Shaping a minibinder against an Arabidopsis proteasome subunit

A tyrosine on a helix was the most distinctive residue of the binding site on the target, proteasome subunit beta type-2-A from Arabidopsis thaliana. Its ring offered a broad face for packing, and its hydroxyl a partner for hydrogen bonds. From there the site extended across strands and loops bearing both hydrophobic and charged side chains.

The target sequence was: MECVFGLVGNGFAIVAADTSAVHSILLHKNNEDKIMVLDSHKLVAASGEPGDRVQFTEYVQKNVSLYKFRNGIPLTTAAAANFTRGELATALRKNPYSVNILMAGYDDESGASLYYIDYIATLHKVDKGAFGYGSYFSLSTMDRHYRSDMSVEEAIELVDKCILEIRSRLVVAPPNFVIKIVDKDGARDYAWRQSVKDVTTAVV

The starting binder, 81 residues long, was: SLAEEFERLLEEAKRKIKEFEEEGYKDLDKLFEIMRLARRMKKVLVEMGGKDPNLEEYAFRKERLIRKVLRLMREYRRANQ

Structure prediction before any mutation:
Amino acid sequence: MECVFGLVGNGFAIVAADTSAVHSILLHKNNEDKIMVLDSHKLVAASGEPGDRVQFTEYVQKNVSLYKFRNGIPLTTAAAANFTRGELATALRKNPYSVNILMAGYDDESGASLYYIDYIATLHKVDKGAFGYGSYFSLSTMDRHYRSDMSVEEAIELVDKCILEIRSRLVVAPPNFVIKIVDKDGARDYAWRQSVKDVTTAVV
Amino acid sequence: SLAEEFERLLEEAKRKIKEFEEEGYKDLDKLFEIMRLARRMKKVLVEMGGKDPNLEEYAFRKERLIRKVLRLMREYRRANQ
């Protein structure tokens, strides 16, 4: 069961993803980081077929890095998202990737943003987005509580509420989560949330 | 109602799947239509949220449809070798 979601607040974007990796029905890994730092100010969270997730996101990262190397400046978040959609669209008619992507970024001129890019190459700039089974619960929760002017602290409270809602539906193997943030200071890890026990741990 | 809308979308998706299969797995436009129906079903389920006690059942039926869509993508590729 995959759970990838994110939101945009006042000057930042947050992405959270479950850390489970499954081979057949066996839990293969419980600390997989599904959120790639694409460049200094961009995050990519991917859901879908595990091989496709890795292959495609590494492909995007290499091209984003090549652009920066050749041009001396990084792609904007919007340009990186459009490139990503274009590559998915090209693949649809040949060998489709079974992958969905949330791309979060910060740009000096436009601020924080989040892009929703699904497996049929649909691209939307969004305030909140989610993929996987957890999306029905996280988006429903965010639709009730989201505000565009949220502080980091308020946004993390909302993320934790989404995690609680997802975990309430996954009784047998409650997923662990990694949370990352991007703002003017760059992309970085924010927290790791393991099991139901972690959501009750408030660190002041 | 949201449940009625979900069922209507699912039945239309099932009909288009049958057409895609009967037409030899070659109609890319039909495949896109099926994919768009699955996306619309996601929006309906998000609007239900945790409020509907049957959400899990609807979600499982949609996930089975998505697995079928992935198989159809592979069948499309094979039919166009």

The binder met the target with its second and third helices. Its Lys42, Leu45, Val46, Ala59, Lys62 and Glu63 surrounded that tyrosine, Tyr136, while its Phe32, Met35 and Arg39 lay along the surface running from target Leu92 to Asp118. Each variant was made from the template, meaning the best design up to that point, and compared with it. Every structure and every effect on binding came from computational prediction, and none was measured.

The first variant combined Lys42 to Thr with Glu63 to His, and was predicted to weaken binding. In the template, Lys42 on helix 2 hydrogen-bonded to target Tyr116 and the Ala130 backbone while lying against Tyr136, and Glu63 on helix 3 hydrogen-bonded to target Tyr136. The variant could not be placed reliably. Threonine was probably too short to replace the lysine, although either edit could have been responsible.

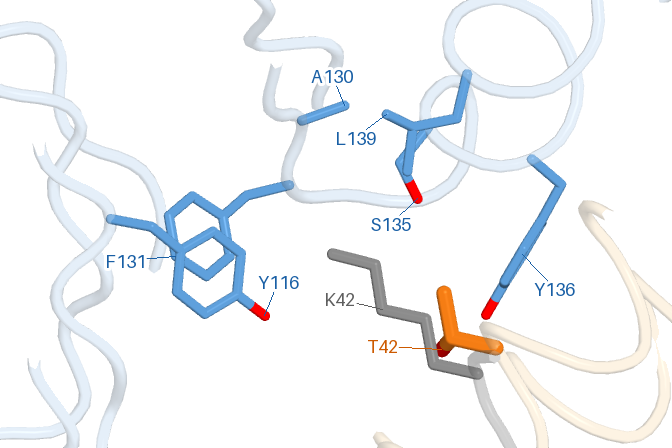
Binder Lys42 to Thr, with the old side chain gray, the new one orange, and target residues including Tyr116, Ala130 and Tyr136 blue. Dashes in these pictures mark polar contacts in a single prediction; the discussion ignores those that don't recur across predictions.

With Lys62 to Gln, predicted affinity fell. This helix 3 lysine had both rested against target Tyr136 and hydrogen-bonded to it, and no dependable binding arrangement emerged without it. Glutamine can also form hydrogen bonds, so the lysine's longer hydrocarbon stem or its charge may have mattered.

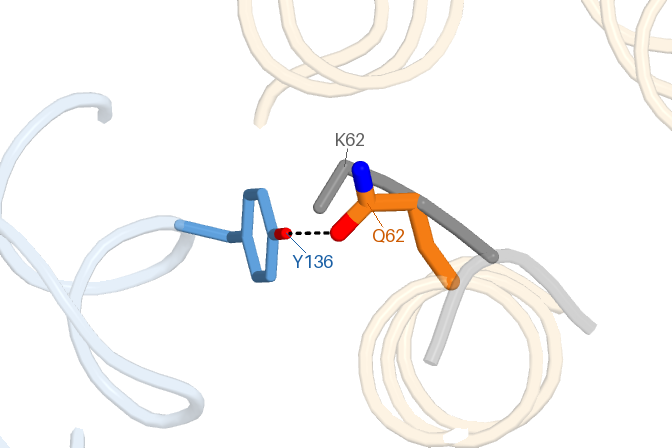
Binder Lys62 to Gln beside target Tyr136.

Arg39 to Ile together with Lys43 to Trp was predicted to strengthen binding greatly, and this variant became the template. Arg39 had formed a salt bridge with target Asp118 and a hydrogen bond with Thr122, whereas isoleucine packed against Asp118, Tyr119 and Ile120. One turn along helix 2, tryptophan reached target Tyr116, where Lys43 had lacked a lasting partner. Binder Met35 also gained a backbone hydrogen bond to target Tyr119, and binder Glu56 a salt bridge to target Arg169. Burying nonpolar surface plausibly suited this patch better than flexible charges did, but the credit could not be divided between the edits.

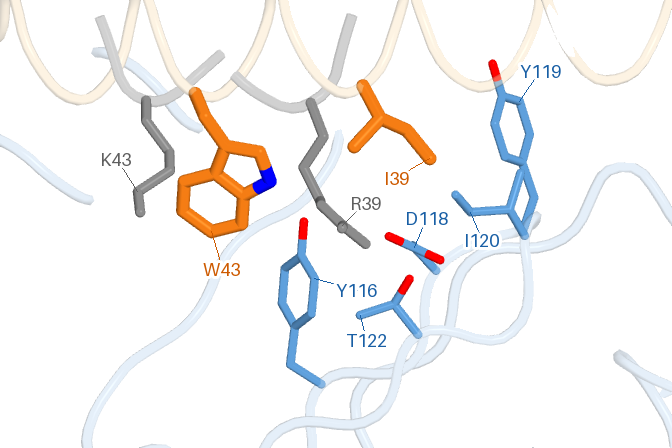
Binder Arg39 to Ile and Lys43 to Trp with target Tyr116, Asp118, Tyr119, Ile120 and Thr122.

When Lys42 to Glu was paired with Glu56 to Leu, computed binding went down sharply, and no convincing complex was obtained. Glutamate could not donate the hydrogen bond that Lys42 had made to the backbone of target Ala130, and leucine could not preserve the salt bridge from helix 3 to target Arg169. Either loss might have unsettled the interface.

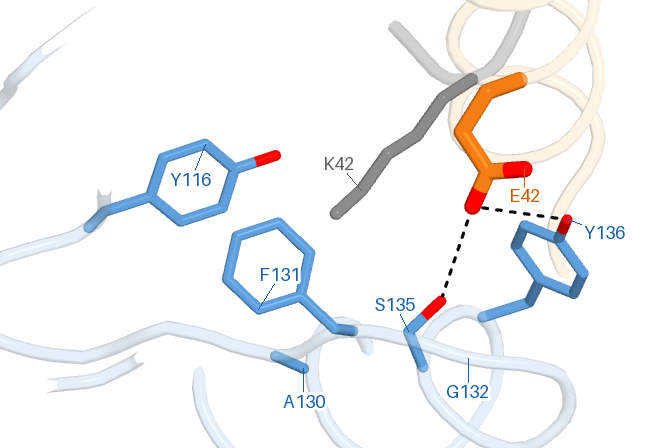
Binder Lys42 to Glu near target Tyr116, Ala130 and Tyr136.

Ala59 to Phe underperformed in silico by a wide margin. The alanine, on helix 3, had fitted against target Tyr133 and Tyr136. Phenylalanine touched both and added Gly132, but the binder shifted, its Lys42 leaving target Tyr136 and its Glu56 leaving target Arg169. The space apparently accommodated a methyl group much more readily than a ring.

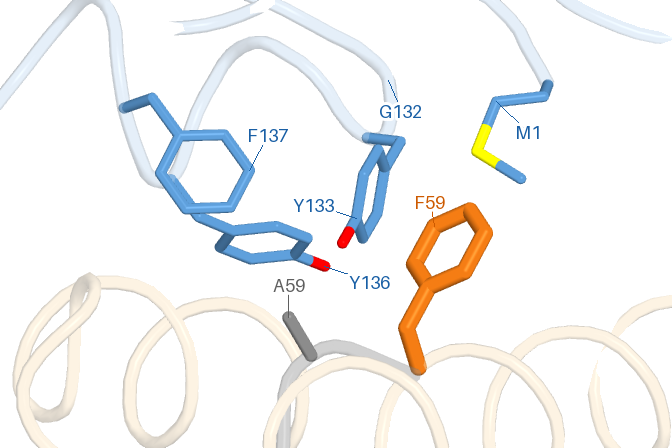
Binder Ala59 to Phe among target Gly132, Tyr133, Tyr136 and Phe137.

Glu63 to Asp left predicted affinity essentially unchanged, and the template was retained. The glutamate had only grazed target Met1 and Tyr133, and the shorter aspartate had no consistent partner. The binder moved, gaining contacts such as its Leu70 with target Pro96 and losing others such as its Met35 with target Tyr119. These exchanges may have roughly cancelled.

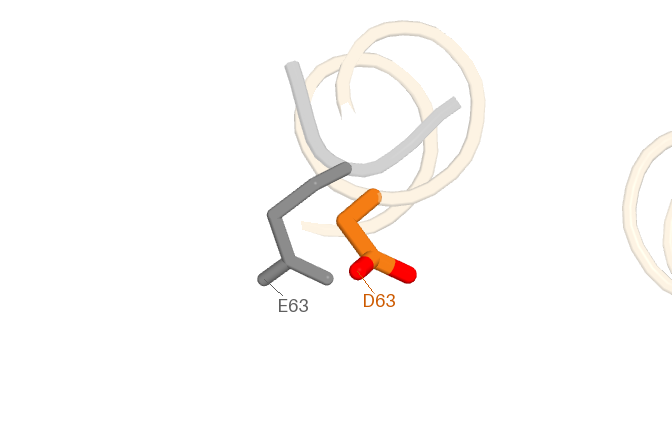
Binder Glu63 to Asp, with the old binder overlaid on the new pose and no target residue near enough to draw.

Arg74 to Asn was expected to hurt binding severely. The helix 3 arginine had made only marginal contact with target Glu49, and asparagine made no persistent contact. A longer-range attraction between opposite charges may have been lost, but the contacts did not explain so large an effect.

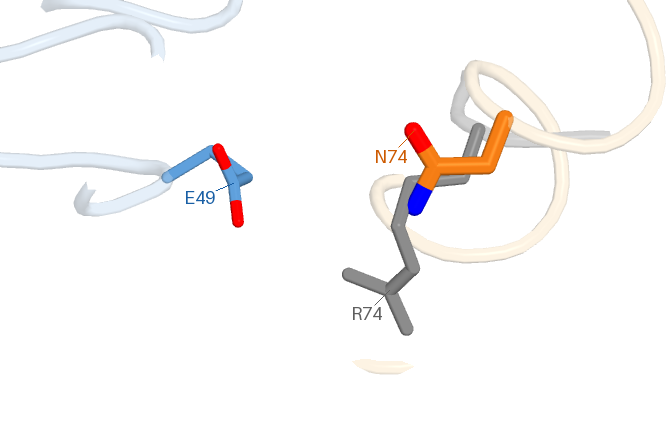
Binder Arg74 to Asn near target Glu49.

With Phe32 to Gln, predicted affinity rose substantially, and the edit was carried forward. Both side chains lay against target Leu92 from helix 2, but glutamine also hydrogen-bonded to its backbone. Nearby, binder Met35 gained packing against target Leu92 and Pro96. The benefit could have come from the new bond, from a closer fit once the bulky ring was gone, or from both.

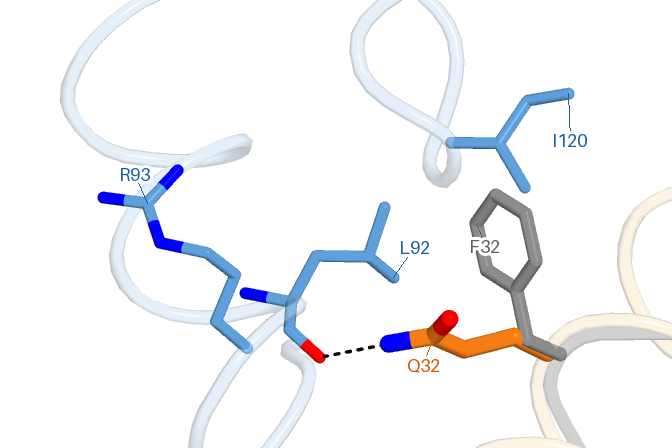
Binder Phe32 to Gln with target Leu92, Arg93 and Ile120.

Leu45 to Ile combined with Ile66 to Arg outperformed the template in silico and replaced it. Position 45 stayed against target Tyr136, while position 66, on helix 3, traded a glancing contact with target Tyr119 for one with Glu2. Binder Ala59 gained packing with target Phe137, and binder Lys62 with target Tyr136, although the binder's Met35, Lys42 and Lys62 each lost a hydrogen bond. Better packing seemed to outweigh those losses, with neither edit identifiable as the cause.

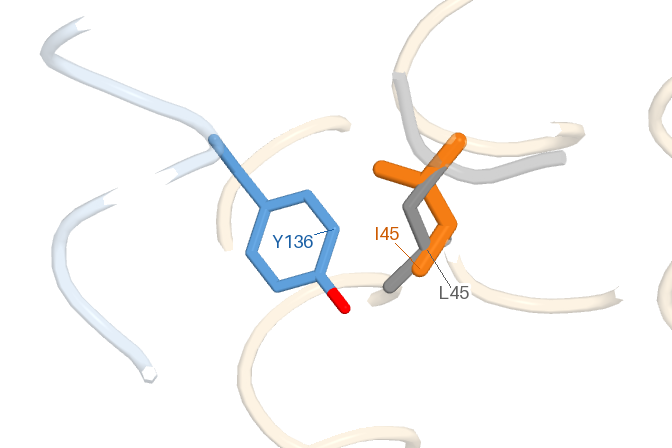
Binder Leu45 to Ile beside target Tyr136.

Gln32 to Phe with Lys62 to Leu was predicted to weaken binding greatly. Phenylalanine touched target Leu92 and Ile120 but gave up the backbone hydrogen bond, while leucine still lay against target Tyr136. Two hydrogen bonds returned elsewhere, yet binder Met35 lost target Leu92 and binder Ala59 lost target Phe137. The result agreed with the earlier preference for glutamine over phenylalanine, though removing the lysine may have contributed.

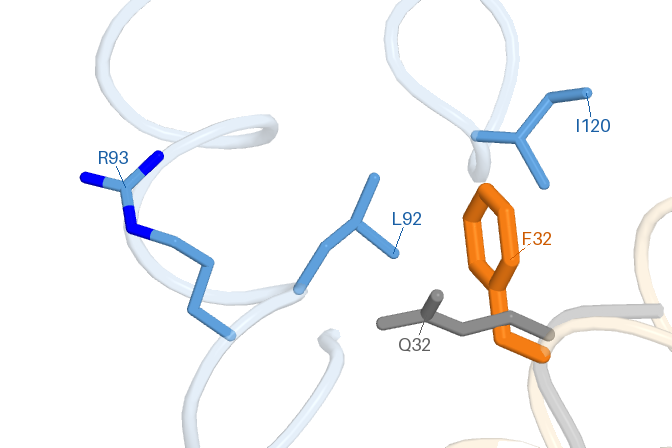
Binder Gln32 to Phe with target Leu92, Arg93 and Ile120.

For Gln32 to Ala with Glu63 to Gln, computed binding went down steeply. Alanine no longer reached target Leu92, and Gln63 kept target Tyr133 but not Met1. Packing of binder Ala59 and Lys62 against target Phe137 and Tyr136, respectively, also disappeared. Both parts of the interface thus appeared to loosen, and the two edits could not be separated.

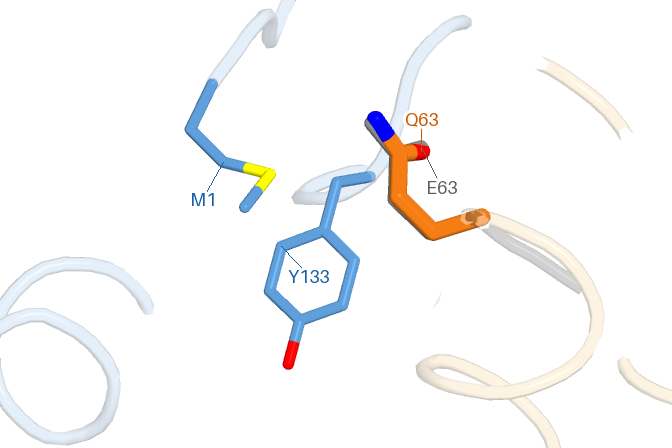
Binder Glu63 to Gln near target Met1 and Tyr133.

Gln32 to Val with Leu70 to Lys roughly matched the template in silico and was not adopted. Valine stayed against target Leu92 without the hydrogen bond, although binder Met35 lost its own contact there. On helix 3, lysine settled against target Glu49, which leucine had merely brushed. Either a medium-sized residue at position 32 was sufficient, or placing a positive charge beside the glutamate offset a loss.

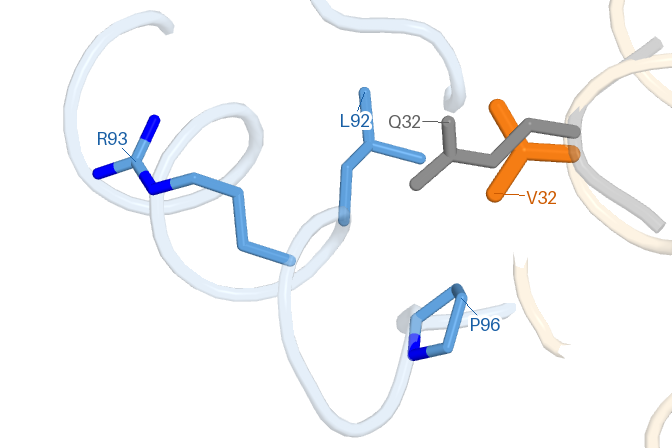
Binder Gln32 to Val with target Leu92, Arg93 and Pro96.

Ile39 to Arg and Ile45 to Leu restored two starting residues, and predicted affinity fell markedly. Arginine recovered its salt bridge to target Asp118 and hydrogen bond to Thr122, and leucine remained on target Tyr136, but binder Met35 parted from target Leu92. Charged groups pay a price for shedding water, which the salt bridge may not have repaid. The edit at position 45 could also have shared in the decline.

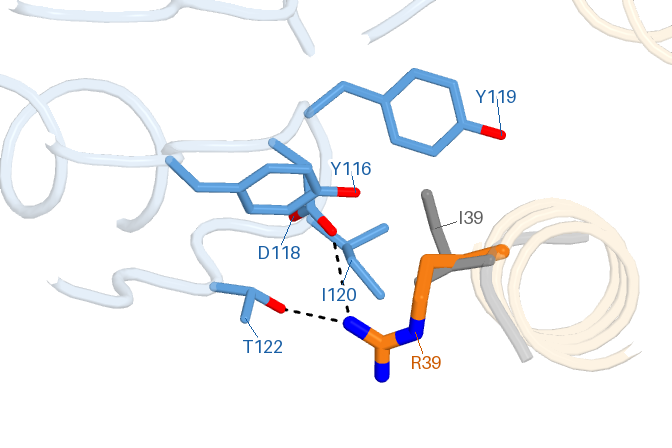
Binder Ile39 to Arg near target Asp118, Ile120 and Thr122.

Met73 to Tyr was expected to hurt binding considerably. The helix 3 methionine had nestled against target Pro96 and Ser98, and with tyrosine the binder's placement became uncertain. A flexible, unbranched side chain could probably follow the contour of this loop where a rigid ring could not.

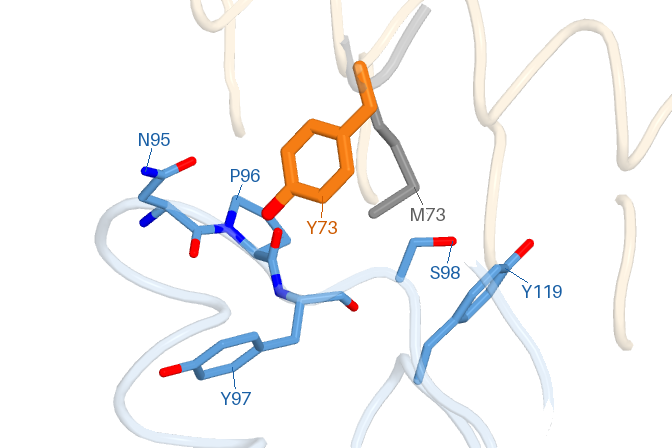
Binder Met73 to Tyr, overlaid on the earlier design's pose, near target Pro96 and Ser98.

Gly49 to Met together with Ala59 to Leu strongly underperformed in silico. Methionine gave a binder loop a new contact with target Tyr136, while leucine kept target Tyr136 and Phe137 but lost Tyr133. The binder's Met35, Leu55 and Lys62 all lost packing, although its Lys42 regained a hydrogen bond to target Tyr116. Crowding at position 59 would fit the earlier phenylalanine result, but replacing a flexible loop glycine may have carried its own cost.

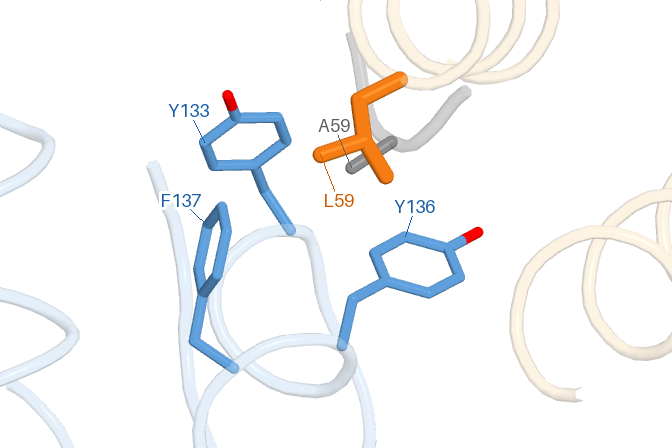
Binder Ala59 to Leu among target Tyr133, Tyr136 and Phe137.

Met35 to Lys with Ile45 to Leu was predicted to weaken binding drastically, and yielded no trustworthy model of the complex. Met35 had spanned target Leu92, Pro96, Tyr119 and Ile120, and Ile45 had rested on target Tyr136. A charge in the methionine's hydrophobic surroundings was the likelier cause, since earlier designs had docked with Leu45, but it was not tested alone.

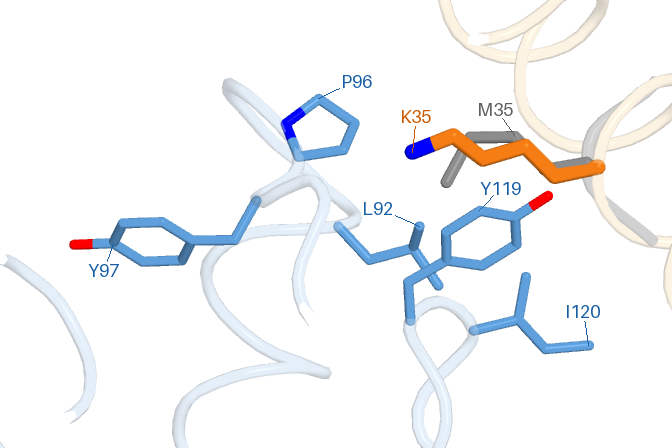
Binder Met35 to Lys, overlaid on the earlier design's pose, near target Leu92, Pro96, Tyr119 and Ile120.

The best design overall carried Phe32 to Gln, Arg39 to Ile, Lys43 to Trp, Leu45 to Ile and Ile66 to Arg. Its interface was modelled with confidence, and its predicted binding far exceeded that of the starting binder.

Its sequence was: SLAEEFERLLEEAKRKIKEFEEEGYKDLDKLQEIMRLAIRMKWVIVEMGGKDPNLEEYAFRKERLRRKVLRLMREYRRANQ

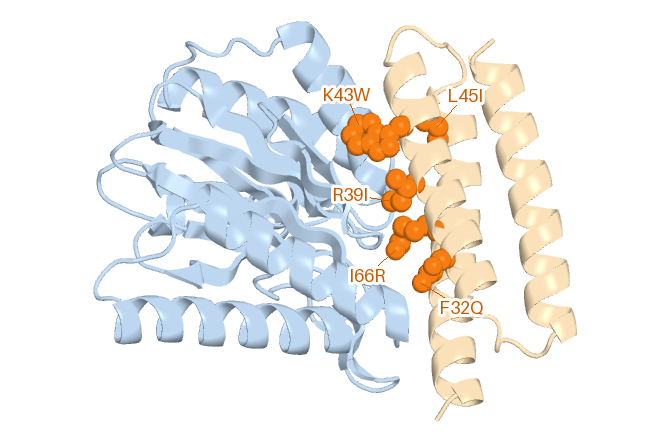
The whole final complex, with the target pale blue, the binder pale orange, and side chains differing from the start as orange spheres.

Taken together, the predictions favored a binder that covered two largely hydrophobic patches. Across target Leu92, Pro96, Tyr119 and Ile120, they favored binder Met35 and a medium-sized residue at position 32, with glutamine best supported, along with the pairing of Ile39 and Trp43 that extended the packing to target Tyr116. Around target Tyr136, they favored the binder's small Ala59, its long lysines at 42 and 62, and Ile45 in company with Arg66. On helix 3 they also favored keeping the flexible Met73 against the target's Pro96 loop and, for less evident reasons, Arg74. They argued against bulk at binder position 59 and aromatic rings at 32 or 73. Less certainly, because the evidence came from paired edits, they also disfavored alanine at 32, positive charge at 35 or 39, and a short or acidic residue at 42.